# Mutating a minibinder against translation initiation factor IF-3

The target was translation initiation factor IF-3 from the Terrabacteria group, a protein that helps the bacterial ribosome begin protein synthesis.

Target sequence: MRSPSPRADQRPHQRGPRINEHIRIRHVRLIDENGEQIGITPTPIALEMARERGLDLVEIAPNSQPPVAKILDFGKFRYEQNRRKAENKRRQKAGTVKEVRFGPRTGDHDIQFKIKRLEKFLREGNKVKAWVRMRGRELAHPEVALRVLERVKASLEPHGVIERDITREQDGRVLSIIMAPQGKN

Starting minibinder, 70 residues: SRAEEVLRALREGVASGVVTEKIIEYGYRILRRRPSRGARILREIVKEIPDPEKRRRVREMLEEVIREYQ

In silico complex, binder last:
Amino acid sequence: MRSPSPRADQRPHQRGPRINEHIRIRHVRLIDENGEQIGITPTPIALEMARERGLDLVEIAPNSQPPVAKILDFGKFRYEQNRRKAENKRRQKAGTVKEVRFGPRTGDHDIQFKIKRLEKFLREGNKVKAWVRMRGRELAHPEVALRVLERVKASLEPHGVIERDITREQDGRVLSIIMAPQGKN
Amino acid sequence: SRAEEVLRALREGVASGVVTEKIIEYGYRILRRRPSRGARILREIVKEIPDPEKRRRVREMLEEVIREYQ
């Protein structure tokens, strides 16, 4: 519960999403606990639906129009997020992260050369990040960049473990994957 | 039935794209099992009727139906 405060910046630093009655907007795009899209829903009704299920209403995408909210168990969600963060910190203590950039149209020879470098970094005990930046027209065709990273992922799987599978970053302009060395803690 | 008339009026009155058939059916299903909770849901749906005359009429119809469940 937040205390009343002056009219200037009233909000404390928040690290989590808004939940339940803290969701103040009139409508949300509602996703149920099974992942089914219910559609644009008045927030009071979305909250009642979550309460009926013994769950929470969580604003997972506040910047969407309308914001996206999902019915889920927030305690379990937070517990799993904290556990994953702790696991990632343990793995990150093992070494530095070596980054290698790929282009969406990187040629086969250059791809193989860069894959061999990533393999070497993994053998040396480093985590690796492979990434592709898309620009201009390339943003309309992310499958090209995805194809490059899927090939990198497949080639590196014998040599490491996936720490973070292929993910979009920087407003969708970057695809990246992070892998860690095998077998060492 | 009077409940069916209210549900039809809600379907016809709410703005397209804001309250789906699933939400209206949900409200009625809850009214039958938990009348005070269902009433709250259906009252929220009435608020999504943009025409003020239709909204008032449907609200009146809804309140009669709610009284039958209390």
């Amino acid at each position: 519960m937040r205390s009343p405060s002056p009219r200037a910046d009233q909000r404390p630093h928040q690290r989590g999403p808004r939940i339940n009655e803290h969701i103040r907007i009139r409508h949300v795009r509602l996703i149920d606990e099974n992942g089914e899209q219910i559609g644009i829903t008045p927030t009071p009704i979305a909250l009642e639906m979550a309460r009926e299920r013994g769950l929470d209403l969580v604003e997972i995408a506040p910047n969407s129009q309308p914001p996206v909210a999902k019915i889920l168990d927030f305690g379990k969600f937070r517990y799993e997020q904290n556990r994953r963060k702790a696991e990632n910190k343990r793995r990150q203590k093992a070494g530095t992260v070596k980054e290698v950039r790929f282009g969406p149209r990187t040629g086969d020879h250059d791809i193989q050369f860069k894959i061999k470098r990533l393999e070497k970094f993994l053998r040396e005990g480093n985590k690796v990040k492979a990434w592709v930046r898309m620009r201009g027209r390339e943003l309309a065709h992310p499958e090209v960049a995805l194809r490059v990273l899927e090939r990198v992922k497949a080639s590196l799987e014998p040599h490491g473990v996936i720490e973070r599978d292929i993910t979009r970053e920087q407003d969708g302009r970057v695809l990246s994957i992070i892998m860690a060395p095998q077998g060492k803690n | 039935s009077r409940a069916e008339e209210v549900l039809r009026a809600l379907r016809e009155g709410v703005a397209s794209g804001v309250v789906t058939e699933k939400i209206i059916e949900y409200g009625y299903r809850i009214l039958r099992r938990r009348p005070s909770r269902g009433a709250r849901i259906l009252r929220e749906i009435v608020k999504e009727i943009p025409d003020p005359e239709k909204r008032r009429r449907v609200r009146e119809m809804l309140e009669e139906v709610i009284r039958e469940y209390q």

The site on the target combined strand residues, H27 and I38 through P42, with a helix carrying P44, I45, E48, M49 and E52. It offered hydrophobic side chains alongside charged ones, including nearby R26 and E36. The starting binder met it with helices 2 and 3 and the loop preceding helix 2. All structures and outcomes here were computed, not measured, and reflect how a prediction model rated each interface. Mutations always refer to the binder.

## Variant 1: R11->M, T20->A, I41->L

The combination of R11->M in helix 1, T20->A in the loop and I41->L in helix 3 ranked lower than the starting design.

Binder position 11 had no lasting contact with either side chain, and L41 lay against target I45 and E48 as the isoleucine had. Where T20 had only grazed target I38, A20 settled against target G39 and formed a backbone hydrogen bond with target I40. Elsewhere, binder R37 replaced R33 as the salt-bridge partner of target E52, binder E48 lost its bridge to target R26, and binder V18 left target H27. These losses may have outweighed the gains, but no single mutation could be blamed.

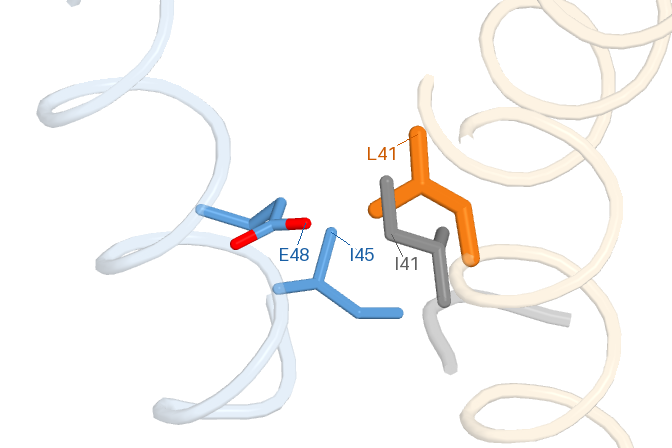
I41->L beside target I45 and E48, with the old side chain in gray, the new one in orange and target residues in blue. Throughout, dashed lines are the polar contacts of just the one model drawn; a bond that most other predictions lack is treated as absent in the text.

## Variant 2: V18->M, I45->F

Pairing V18->M in the loop with I45->F in helix 3 was predicted to diminish binding sharply.

In the starting design, binder V18 rested on target H27, and binder I45 met the target's own I45. The variant could not be placed reliably, so its contacts were unknown. Both replacements were larger, making crowding a plausible but unconfirmed cause.

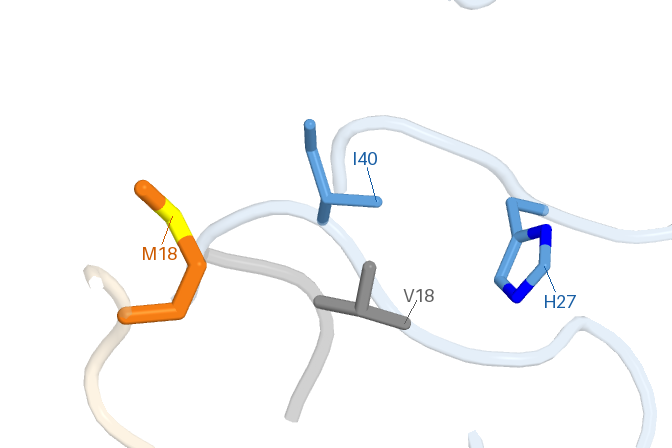
V18->M, overlaid on the earlier design's pose, with target H27 and I40.

## Variant 3: I23->T, I41->L, I49->M

With I23->T in helix 2, I41->L in helix 3 and I49->M in the following loop, the binder ranked far lower than the start.

Binder I23 had nestled against target I38, T41 and I45, whereas the smaller, more polar threonine only skimmed the surface. Binder L41 met target M49 instead of I45 and E48, and position 49 stayed out of the interface. Binder E48 also lost its polar links to target R26 and H27. Despite new contacts elsewhere, the looser hold around target I45 and H27 probably mattered.

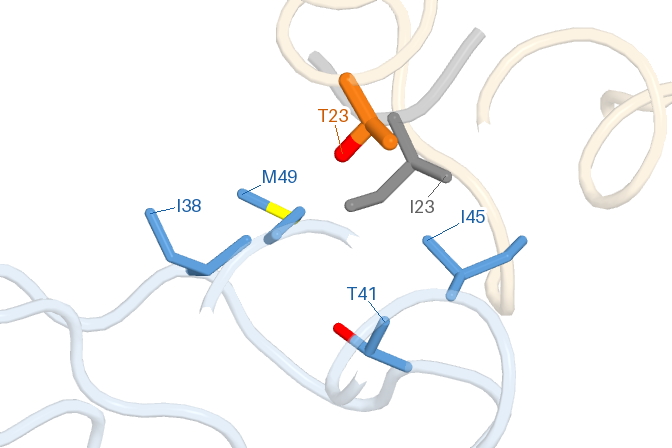
I23->T with target I38, T41, I45 and M49.

## Variant 4: I23->V, I30->T, I41->L

Together, I23->V and I30->T in helix 2 and I41->L in helix 3 were predicted to be harmless, ranking about level with the start, which remained the best design so far.

Binder V23, one carbon smaller than isoleucine, kept target T41 and I45 but gave up I38, which binder K22 now touched. T30 retained only a faint contact with target E52, and L41 preserved the contacts with target I45 and E48. Trimming these side chains seemed tolerable while target I45 stayed covered.

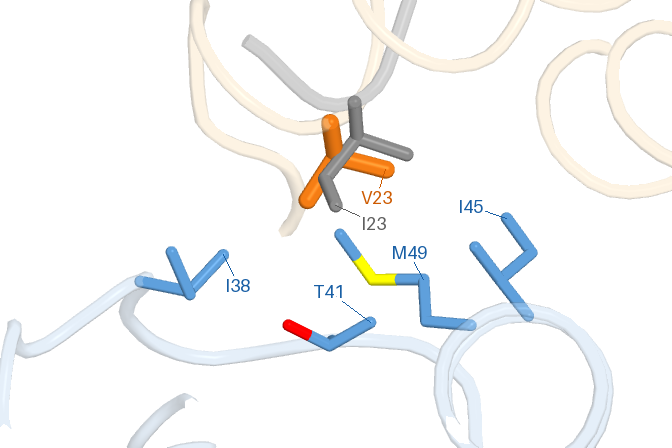
I23->V with target I38, T41, I45 and M49.

## Variant 5: K22->R, E44->W

The variant carrying K22->R in helix 2 and E44->W in helix 3 underperformed the start in silico by a wide margin.

Binder R22 kept the lysine's salt bridge to target E36 and also leaned on target E36 and I38. W44 covered target P44 and I45, as the glutamate had. Contacts were added rather than lost, so they did not explain the drop.

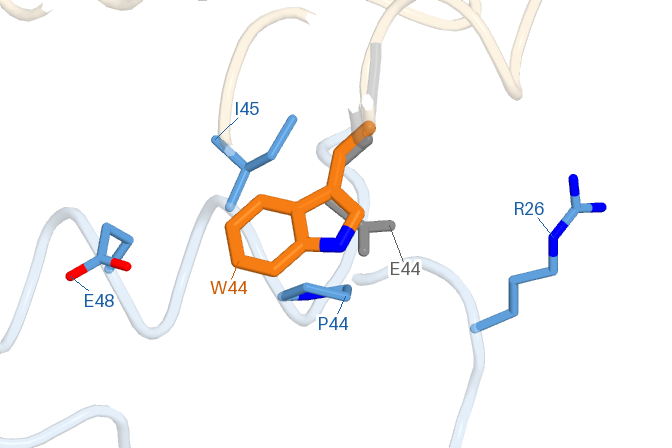
E44->W with target R26, P44, I45 and E48.

## Variant 6: T20->A, I23->T, I45->L

Combining T20->A in the loop, I23->T in helix 2 and I45->L in helix 3 was predicted to boost binding, and this became the best design so far.

Binder A20 again sat against target G39, its backbone hydrogen-bonded to that of target I40. This time T23 formed a hydrogen bond to target T41 while staying in contact with target T41 and I45. Binder L45 kept the hydrophobic contact with target I45, and binder K22 picked up target I38, although V18 slipped away from target H27.

T20->A and I23->T had each appeared in a lower-ranking variant, so context evidently mattered. Perhaps the small alanine let the loop approach the target strand, positioning the hydroxyl of T23 for its hydrogen bond. All three mutations were carried forward, their separate contributions unknown.

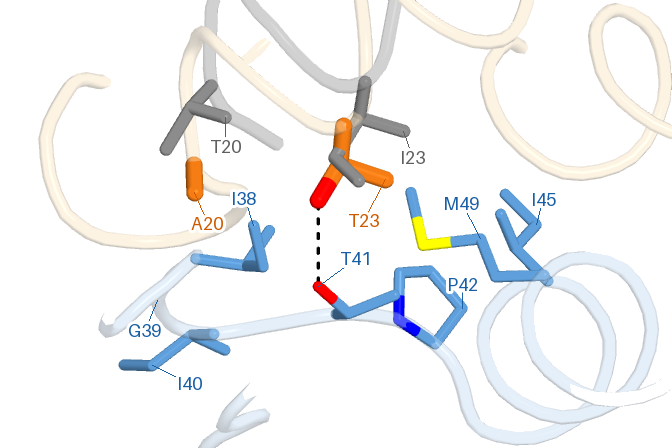
I23->T and T20->A with target I38 through P42, I45 and M49.

## Variant 7: K22->H, E44->D, E48->A

Adding K22->H in helix 2 with E44->D and E48->A in helix 3 was expected to hurt greatly relative to variant 6.

Binder K22 had paired with target E36, and binder E44 had rested on target P44 and I45. Binder E48 had formed a salt bridge to target R26 and a hydrogen bond to target H27, neither of which an alanine side chain can make. No dependable pose emerged, possibly because several attachment points were weakened at once.

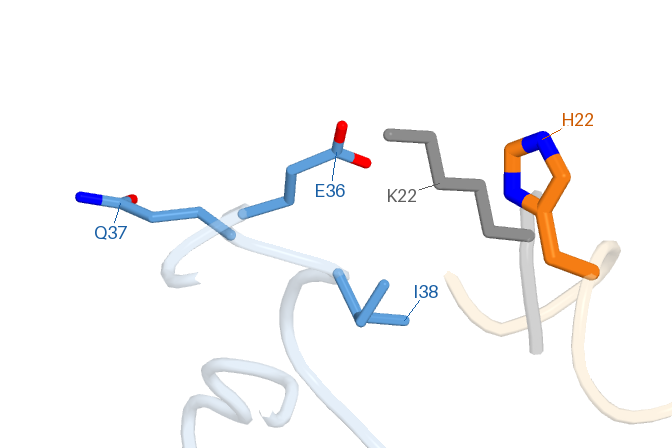
K22->H with target E36, Q37 and I38.

## Variant 8: T23->G, R37->D, E48->K

T23->G in helix 2, together with R37->D and E48->K in helix 3, ranked far lower than variant 6.

The binder's placement became uncertain, leaving only the old contacts as clues. Glycine removed the hydroxyl that had bonded to target T41. The other mutations reversed charges: binder R37 had formed a salt bridge with target E48, and binder E48 with target R26. In the old pose, both attractions would probably have become repulsions.

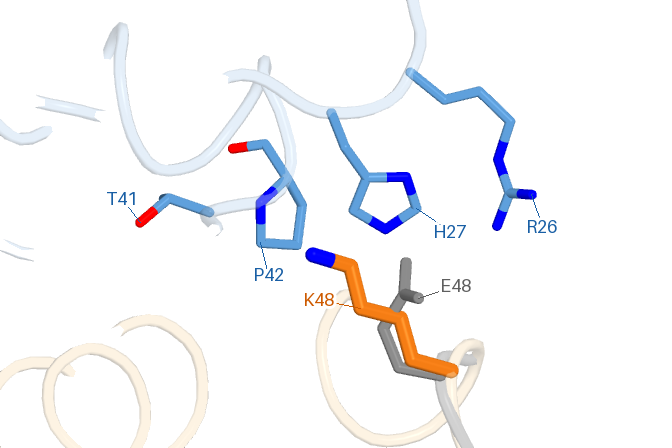
E48->K, overlaid on the earlier design's pose, with target R26, H27, T41 and P42.

## Variant 9: E44->I, I49->M

E44->I in helix 3 and I49->M in the adjoining loop were jointly predicted to be harmful, and variant 6 was retained.

Binder position 44 kept target I45 but exchanged target P44 for P42. Position 49 made no consistent contact as either residue. Isoleucine looked chemically suited to this nonpolar patch, and the contacts offered no clear reason for the decline.

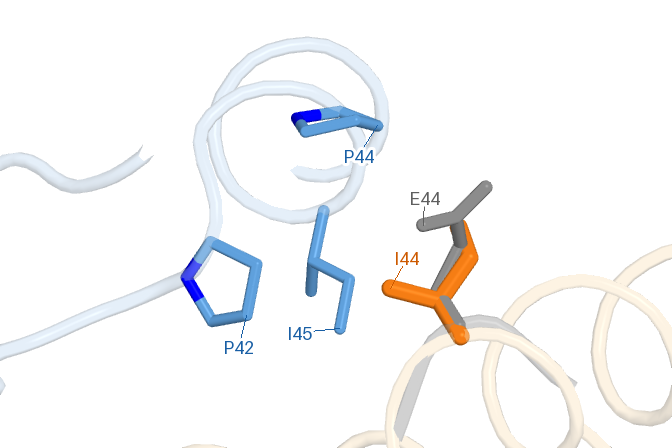
E44->I with target P42, P44 and I45.

## Variant 10: R37->D, E48->K

The helix 3 mutations R37->D and E48->K, made on variant 6, were predicted to diminish binding severely.

Again the complex could not be modelled with confidence. Because binder T23 was intact, the charge reversals alone were enough to cause a large drop, probably by setting like charges against target E48 and R26. Which reversal cost more remained open.

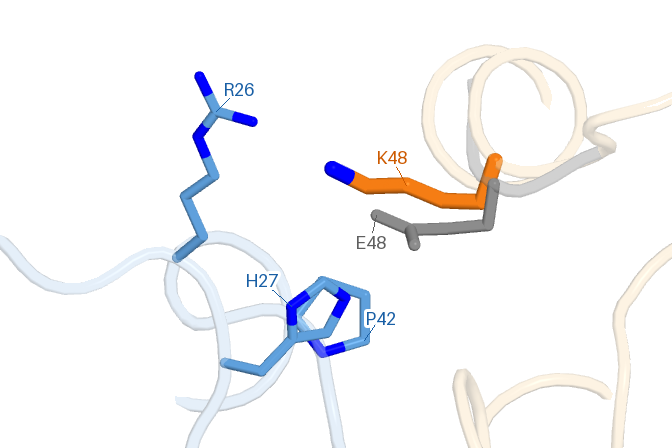
E48->K with target R26, H27 and P42.

## Variant 11: R32->L, Y69->L

With R32->L in helix 2 and Y69->L in helix 4, the binder outperformed variant 6 in silico and became the best design so far.

Neither position engaged the target consistently, before or after. At the interface, binder K22 traded its salt bridge with target E36 for a hydrogen bond to the backbone of target Q37. Leucine favors helices, so an effect on the binder's own fold was possible, but direct contacts did not account for the gain.

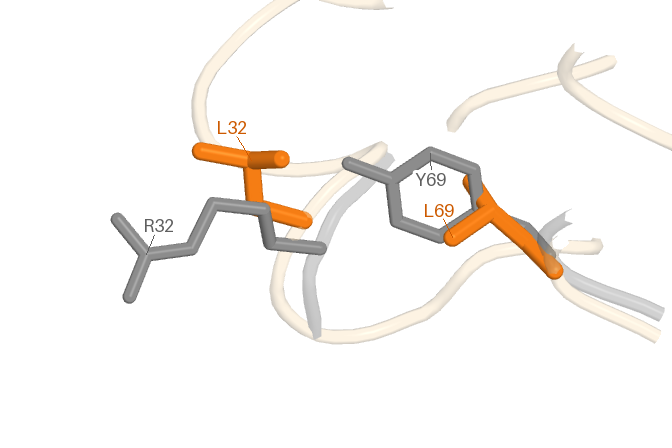
R32->L and Y69->L, with no target residue near enough to be drawn.

## Variant 12: V18->I, K22->Q, E44->D

V18->I in the loop, K22->Q in helix 2 and E44->D in helix 3 together ranked lower than variant 11.

Binder position 18 only brushed target H27 and I40 in either form. Q22 stayed against target I38 but lost the hydrogen bond to target Q37. D44, one methylene shorter than glutamate, scarcely reached target P44 and I45. Either loss could have contributed, and the second suggested that reach mattered at position 44.

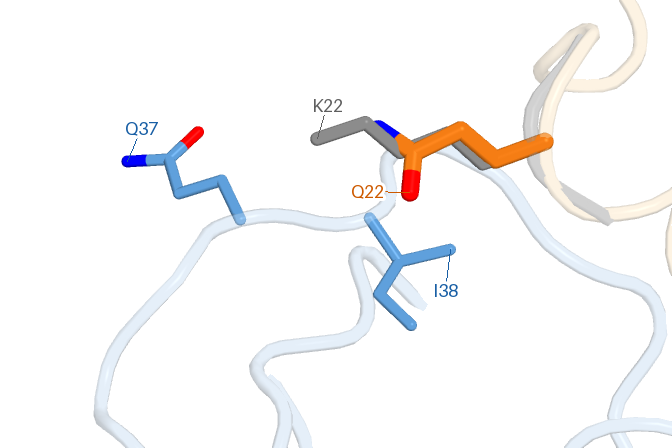
K22->Q with target Q37 and I38.

## Variant 13: V19->W, T23->V, E44->M

Introducing V19->W in the loop, T23->V in helix 2 and E44->M in helix 3 into variant 11 was predicted to be very harmful.

Binder V19 had sat on target P42, whereas the tryptophan lay against target I40 and T41. Neighboring binder A20 lost both its contact with target G39 and its backbone bond to target I40, suggesting that the bulky ring displaced the loop. V23 matched threonine in shape but could not hydrogen-bond to target T41, and M44 kept only target I45. Binder K22 regained its bridge to target E36, which evidently did not compensate.

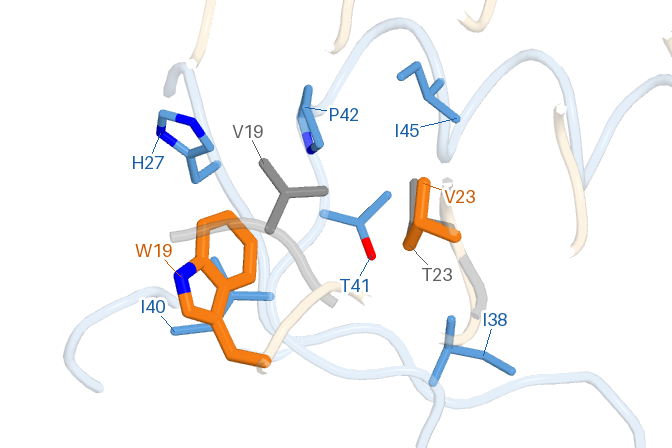
T23->V and V19->W with target H27, I38, I40, T41, P42 and I45.

## Variant 14: I30->T, I41->L, E44->I

The set of I30->T in helix 2 with I41->L and E44->I in helix 3 was expected to help, and it replaced variant 11 as the best design so far.

Binder T30 gave up an already marginal contact with target E52, and binder K22 lost its bond to target Q37. L41 held target I45 and E48, while I44 covered target P42 and I45 in place of P44 and I45. A more continuous hydrophobic face on helix 3 may have suited this patch. However, I44 had made the same contacts in lower-ranking variant 9, so the difference presumably lay in the accompanying mutations or the changed background.

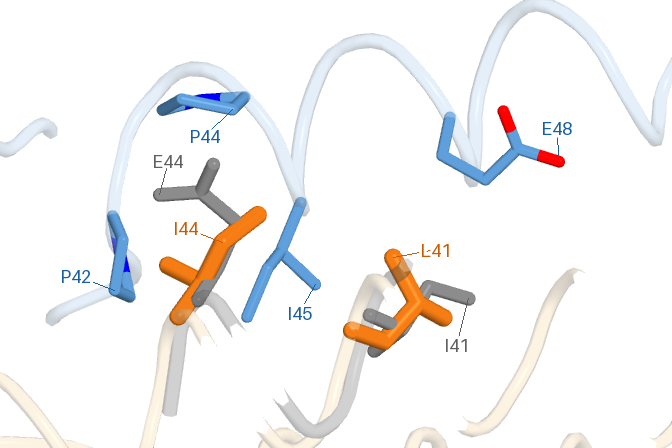
E44->I and I41->L with target P42, P44, I45 and E48.

## Variant 15: I44->Q, E48->D

I44->Q and E48->D, both in helix 3, left predicted binding essentially unchanged from variant 14 and were not carried forward.

Binder Q44 moved from target P42 to P44, kept target I45 and added hydrogen bonding to target R26. D48 lost the glutamate's snug fit against target H27 and P42, but retained the hydrogen bond to H27 and formed a salt bridge to target R26, a link no longer present in variant 14. Binder L45 took over target P42. The polar gains may have balanced the loss of hydrophobic surface.

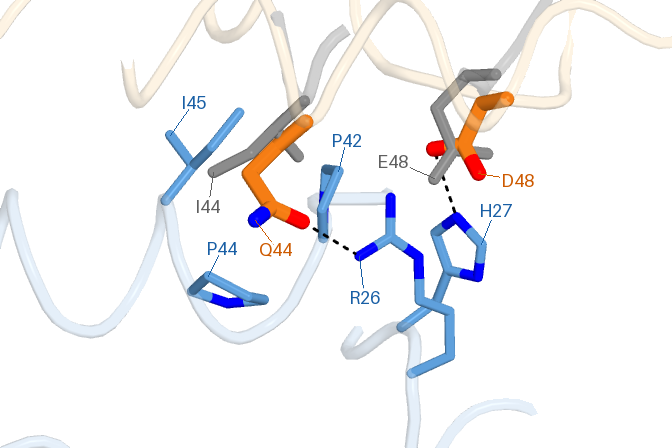
I44->Q and E48->D with target R26, H27, P42, P44 and I45.

## The final design

Variant 14 was the best overall. It carried T20->A, I23->T, I30->T, R32->L, I41->L, E44->I, I45->L and Y69->L, ranked far higher than the start and had a confidently predicted interface.

Final sequence: SRAEEVLRALREGVASGVVAEKTIEYGYRTLLRRPSRGARLLRILVKEIPDPEKRRRVREMLEEVIRELQ

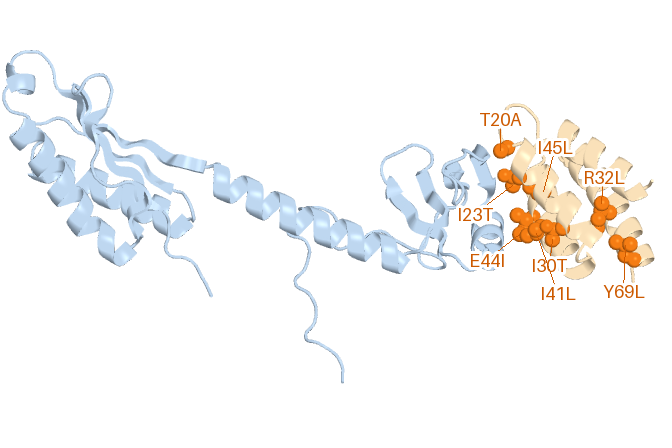
The whole final complex, with the target in pale blue, the binder in pale orange and side chains that differ from the start as orange spheres.

## What this target wants from a binder

The predictions favored covering target I45, here with binder T23, Y26, L41, I44 and L45. Medium-sized aliphatic side chains suited binder positions 41 and 45, while 44 accepted isoleucine or, alongside D48, glutamine. Along the target strand they favored compact residues in combination: V19 on target P42, A20 bonded to the backbone of target I40, and T23 bonded to target T41.

Around this core, they favored complementary polar groups: binder R37 opposite target E48, binder Y26 and R33 at target E52, and an acidic residue at binder position 48 near target H27 and R26. Lysine remained at binder position 22, against target I38.

The predictions argued most clearly against reversing the charges at binder positions 37 and 48 together. Variants with bulky replacements at 19, 44 or 45, aspartate at 44, or any tested replacement at 18 or 22 also ranked lower, although each carried other mutations as well.